# Designing a minibinder against a Labrys MaoC family dehydratase

Target, the MaoC family dehydratase from Labrys: MKYFEDLAIGDIDEIGAFTFSAESIKRFARDYDPQRFHVDEAAAEASLYGGLIASGWQVAAIWMKLMVAHQETEVARAKLLGKPVVKLGPSPGFRNMVWAKPVRPGDTLRYSVEITAKKESASRPEWGIVSMLSSALNQHGEQAFKFDGVVFWERRA

Starting binder: SDDEFDEDWLFTPKGKRMFKLFQAMMMKKNGGKVSARDEAEFFAALFGDPERREEEIKEFKEFLE

Every structure and every effect on binding described here comes from computation rather than experiment.

## The target's aromatic patch and the area around P90

The first step, F19Y in binder helix 2, is predicted to bind worse than the starting design. F19 lies against the target's F28, Y32, W57, A61 and M64, while tyrosine loses W57 and M64. A hydroxyl may fit poorly in this largely nonpolar site. The start remains the running best.

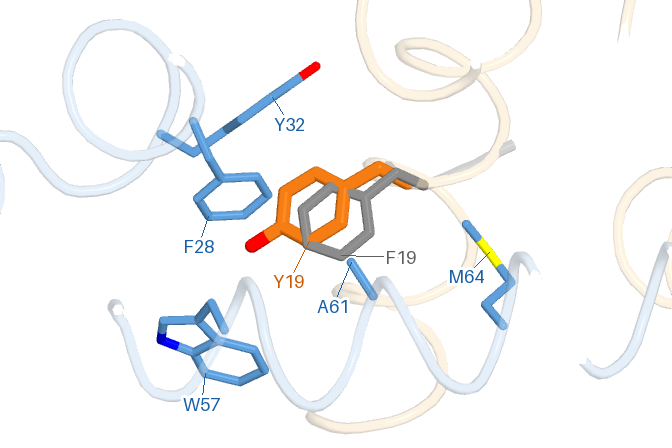
F19Y beside target F28, Y32, W57, A61 and M64, with the old side chain gray, the new one orange and target residues blue. Dashes in these pictures mark polar contacts in a single prediction; a bond that most other predictions lack is treated as absent in the text.

With F63M in helix 4, computed binding goes up. Methionine keeps the ring's packing against target P90, R124, W127 and F152, along with the backbone hydrogen bond to R124, and binder F43 now reaches target F94. A flexible nonpolar chain may settle here more easily than a ring. This becomes the running best.

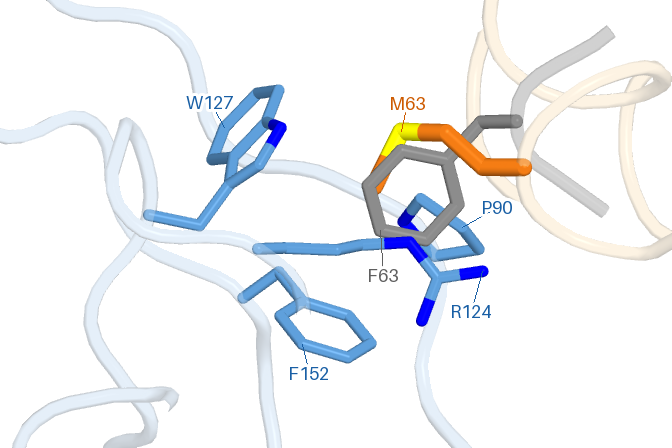
F63M with target P90, R124, W127 and F152.

F11Y/F22M/F47Y ranks higher again. In helix 1, Y11 stays against target R27, F28, D31 and Y32 and adds a hydrogen bond to the backbone of F28. M22 trades target W63 and F94 for W57 and A61, keeping A60 and M64. In helix 3, Y47 retains target M67, L88 and V151, and its packing on Q71 gives way to a backbone hydrogen bond. No single edit can be credited, and all three are carried forward.

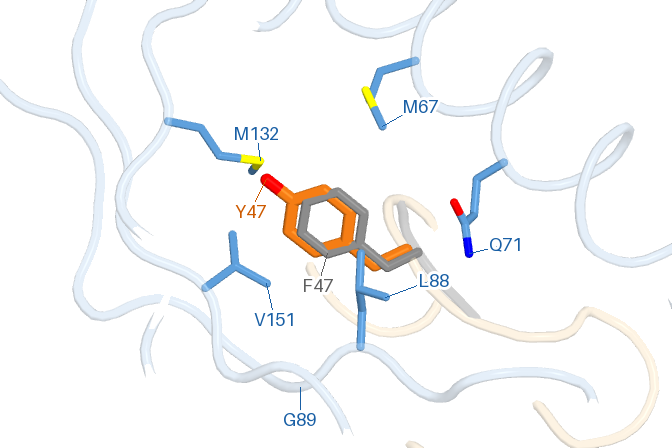
F47Y among target M67, Q71, L88, G89, M132 and V151.

## The loop facing the target's E72, K79 and K87

P50K sends computed binding far down. Proline rests on target E72, but lysine finds no lasting partner despite its opposite charge. The binder's D49 and E51 also lose their salt bridges to target K79, and new contacts from helix 4 do not compensate. Proline's rigidity probably holds this loop in position, and it stays.

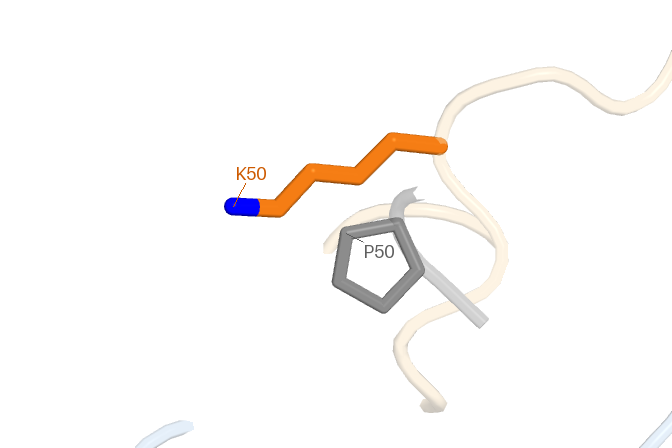
P50K, with the old binder laid onto the new pose and no target residue near enough to draw.

R52D is also predicted to bind far worse. Binder R52 sits near the like-charged target K87, so an acid might seem a natural fit, yet aspartate forms no stable contact. Binder M22 also loses target W57. These changes do not readily explain so large a drop, and arginine is kept.

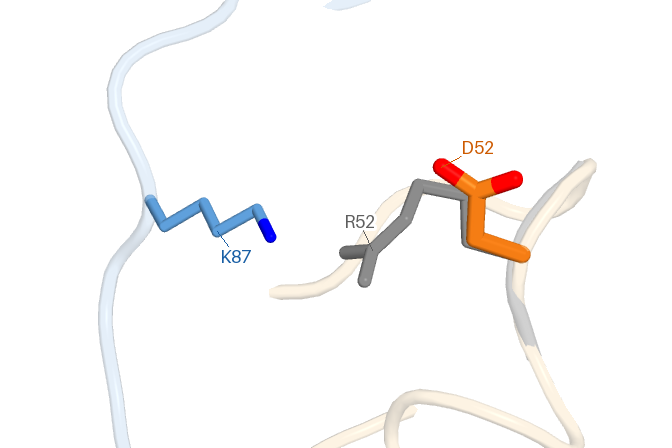
R52D next to target K87.

## Helix packing from the target's Y32 to P90

The model makes K16L/Q23F/F60I far less likely to bind. In the running best, K16 touches target Y32, Q23 lies on W57, and F60 covers G89 and P90. The variant cannot be placed reliably on the target, so its contacts are unknown and no one edit can be blamed.

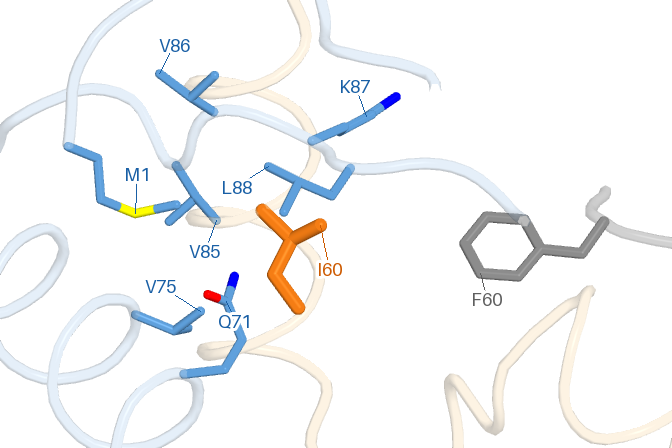
F60I laid onto the earlier design's pose, near target Q71, V75, V85, K87 and L88.

F43I in helix 3 leaves computed binding about unchanged. Phenylalanine touches target P90, S91 and F94, and isoleucine only P90. The ring's extra reach seems to add little, though the running best keeps it.

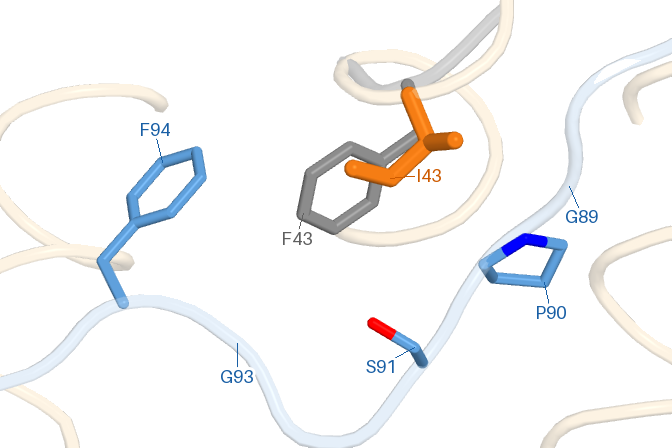
F43I beside target P90, S91 and F94.

F5L/L10Y/M22R ranks far lower. Before the edits, F5 packs against target F18, I62, K65 and L66, while L10 touches A61 and makes a backbone hydrogen bond to Y32. The variant has no dependable pose. Putting a charge in M22's nonpolar site by target W57 and M64 could be costly, but the edits cannot be separated, and none is kept.

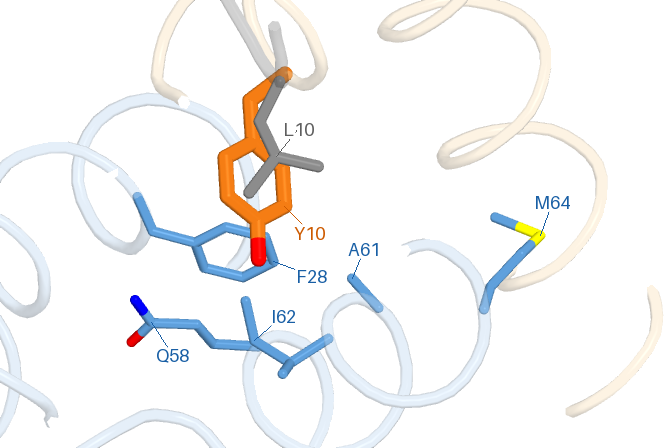
L10Y with target F28, Q58, A61, I62 and M64.

F43Y ranks about level with the running best. Tyrosine keeps target P90 and S91 and hydrogen-bonds to the S91 backbone, but loses F94, and binder E7 loses its hydrogen bond to target S24. As with isoleucine, the position appears tolerant, and F43 stays.

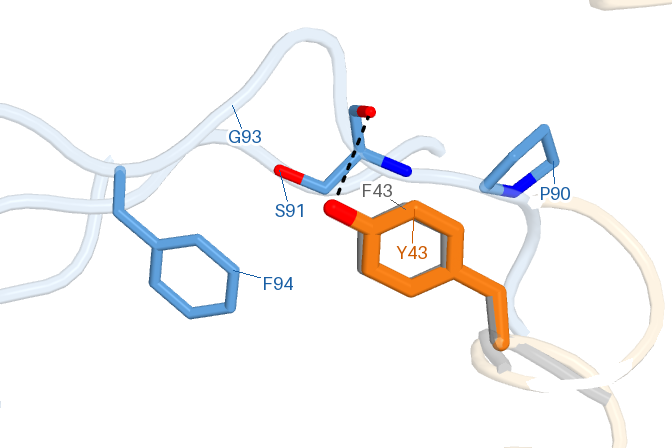
F43Y by target P90, S91, G93 and F94.

For M26F/G48L/M63E, computed binding falls sharply. F26 retains methionine's contacts with target W57, A60, F94, M97 and F147 and adds F145. L48 has no steady partner where glycine grazed target Q71 and V75. E63 leaves target P90, R124 and W127 and hydrogen-bonds to S121, A122 and S123 instead. Losing that nonpolar seat or the flexible glycine may matter, but neither is tested alone. The set is dropped.

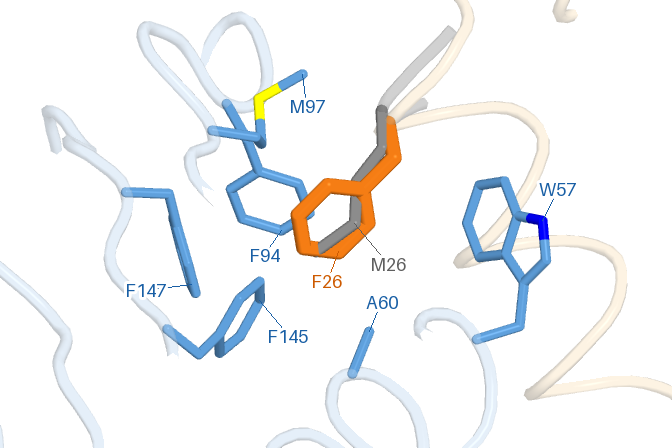
M26F among target W57, A60, F94, M97, F145 and F147.

Y11T/F42W/L64F is predicted to bind far worse and yields no trustworthy pose. Threonine removes the ring lying on target F28 and Y32. The other edits enlarge F42, which meets target M64 and F94, and L64, which meets P90. Lost packing or crowding could be responsible, and the running best stands.

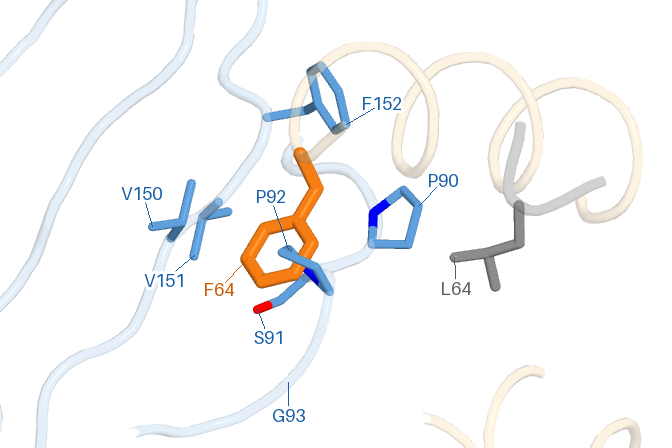
L64F laid onto the earlier design's pose, near target P90, S91, P92, V151 and F152.

E7D/F19I/F42H ranks lower. The shorter D7 loses glutamate's contacts with target F18 and S24. I19 gives up target F28 and W57 while picking up M64, and H42 keeps M64 but loses F94. Binder F5 also moves toward target E23, S24 and R27. The loss of W57 echoes F19Y, though the blame here may be shared. None of these edits is retained.

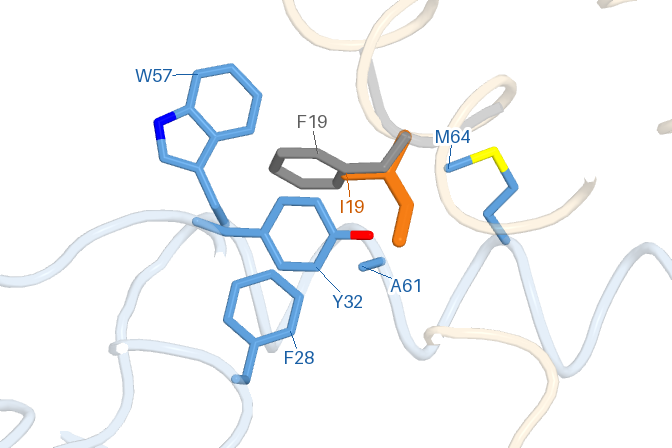
F19I with target F28, Y32, W57, A61 and M64.

## The target's M64 to K79 stretch and nearby contacts

M18A in helix 2 makes the design far less likely to bind, by the model. Both side chains touch target M64, and binder K29 even gains a contact with R95, so the contacts alone do not explain it. Methionine may fill space or support the binder's fold in a way alanine cannot, and it stays.

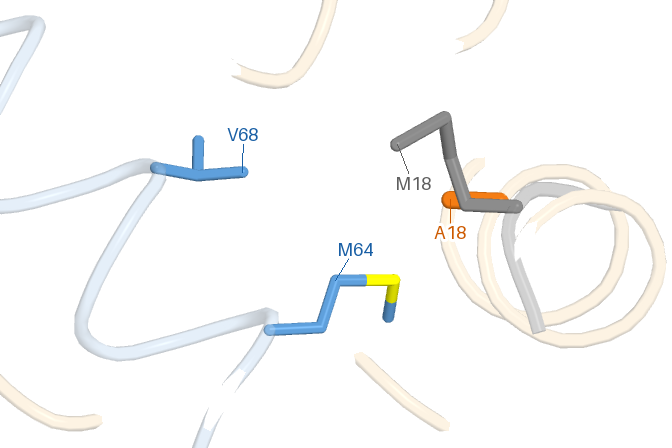
M18A beside target M64 and V68.

Computed binding drops steeply with D6T/E51K/F60E. T6 makes a backbone hydrogen bond to target K65, which aspartate only brushes. However, K51 loses the salt bridge to target K79, and E60 loses the ring's packing on G89 and P90. Reversing a paired charge and stripping away a nonpolar contact are both plausible causes. All three edits are discarded.

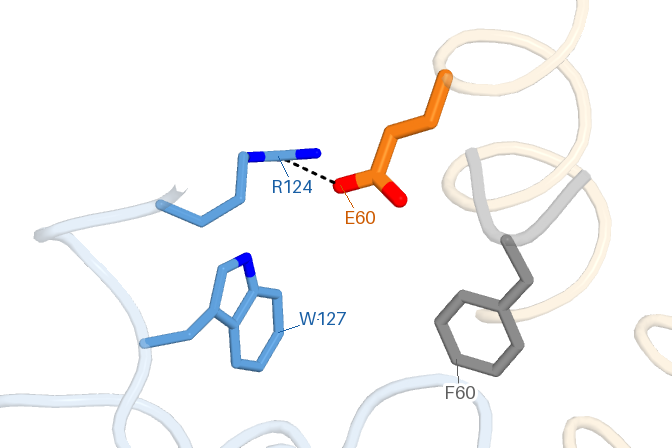
F60E near target R124 and W127, with the old binder laid onto the new pose.

Y47H ranks far lower. Histidine keeps target L88 and the backbone hydrogen bond to Q71 and adds a bond to the G89 backbone, but loses M67 and V151. Binder F5 also slips off target F18, I62 and K65. Since both phenylalanine and tyrosine reach M67 and V151, the site probably wants a larger, less polar ring. Y47 remains.

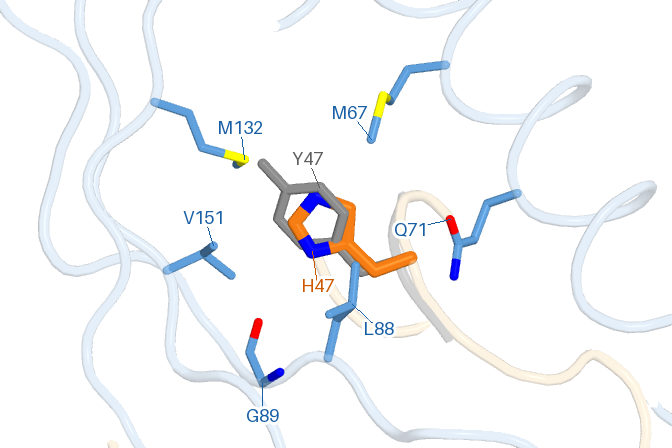
Y47H among target M67, Q71, L88, G89, M132 and V151.

M22F/A45R/M63K is predicted to bind worse. The restored F22 returns to target W63 and F94 at the expense of W57 and A61. R45, like alanine, only skims target V68. K63 keeps target W127 and the backbone bond to R124 but loses P90 and F152. This fits a preference for methionine at 22 or 63 without isolating either, and the running best is unchanged.

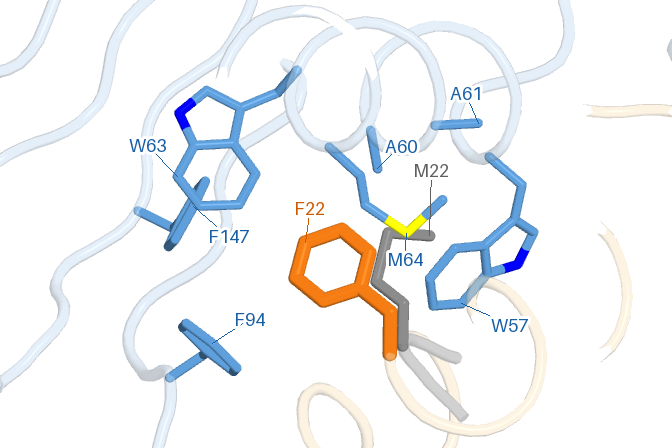
M22F with target W57, A60, A61, W63, M64 and F94.

With R52W, computed binding goes far down, and the model finds no convincing pose. Both replacements for arginine thus fare badly, despite removing the like charge next to target K87. R52 may help shape the binder's own loop, although its target contacts cannot show this. It is kept.

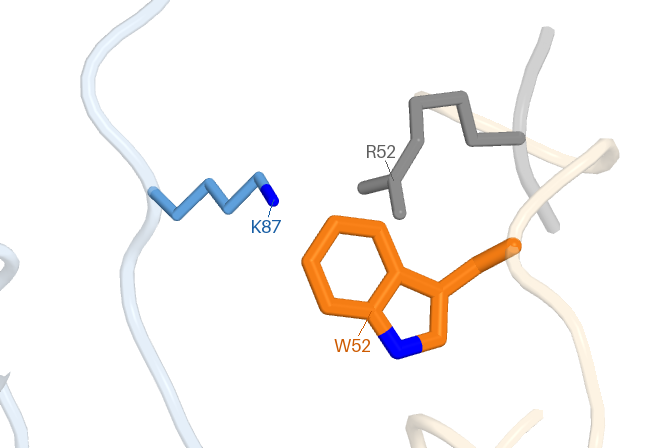
R52W laid onto the earlier design's pose, beside target K87.

L46M in helix 3 is predicted to bind about as well as the running best. Methionine preserves leucine's packing on target W63 and M67 and adds V68, while binder K16 and P50 lose target Y32 and E72, respectively. Either nonpolar chain seems adequate, and leucine stays.

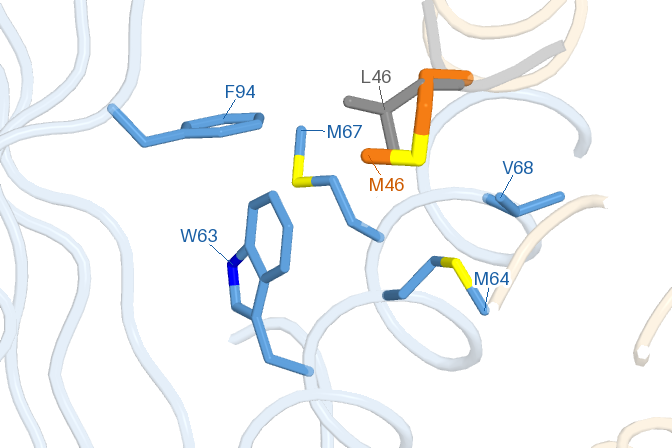
L46M near target W63, M64, M67, V68 and F94.

## The loop beside the target's F94

K29P, just after helix 2, ranks higher and is kept. Lysine has no persistent target contact, and proline only grazes target F94. So light a touch hardly accounts for the gain, which may instead come from a stiffer loop.

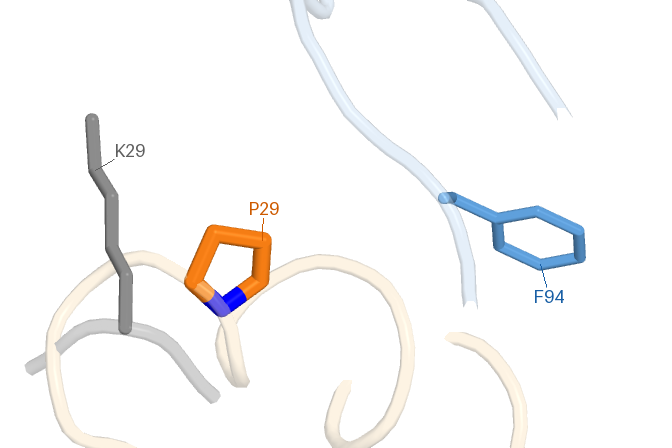
K29P beside target F94.

## What the target wants from a binder

The best design overall carries F11Y/F22M/K29P/F47Y/F63M. It has a confidently modelled interface and is predicted to bind far better than the start.

Final binder: SDDEFDEDWLYTPKGKRMFKLMQAMMMKPNGGKVSARDEAEFFAALYGDPERREEEIKEFKEMLE

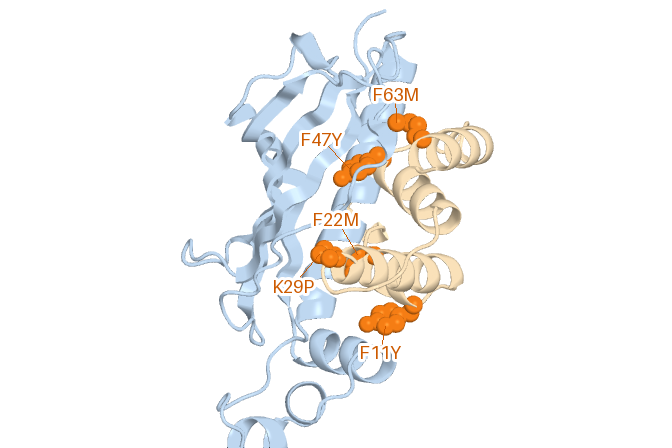
The final complex, with the target pale blue, the binder pale orange and side chains that differ from the start as orange spheres.

The predictions favor a broad nonpolar interface. On the binder, Y11 and F19 cover the target's F28 and Y32, while M18, M22 and M26 line the surface formed by its W57, A60, M64 and F94. Position 19 does better with phenylalanine than tyrosine, and 18 with methionine than alanine. Position 47 favors a large aromatic ring reaching target M67, L88 and V151. Around target P90, the binder places F60, M63 and L64, with methionine preferred to phenylalanine at 63. Positions 43 and 46 tolerate the similar side chains tried.

In the binder's loops, the predictions favor proline at 29 and 50, arginine at 52, and retaining the acidic D49 and E51 opposite target K79. They argue against shrinking M18 or Y47 and, less conclusively because those edits came in groups, against charges at 22, 60 or 63. An added hydrogen bond or the removal of an apparent charge clash does not by itself improve computed binding.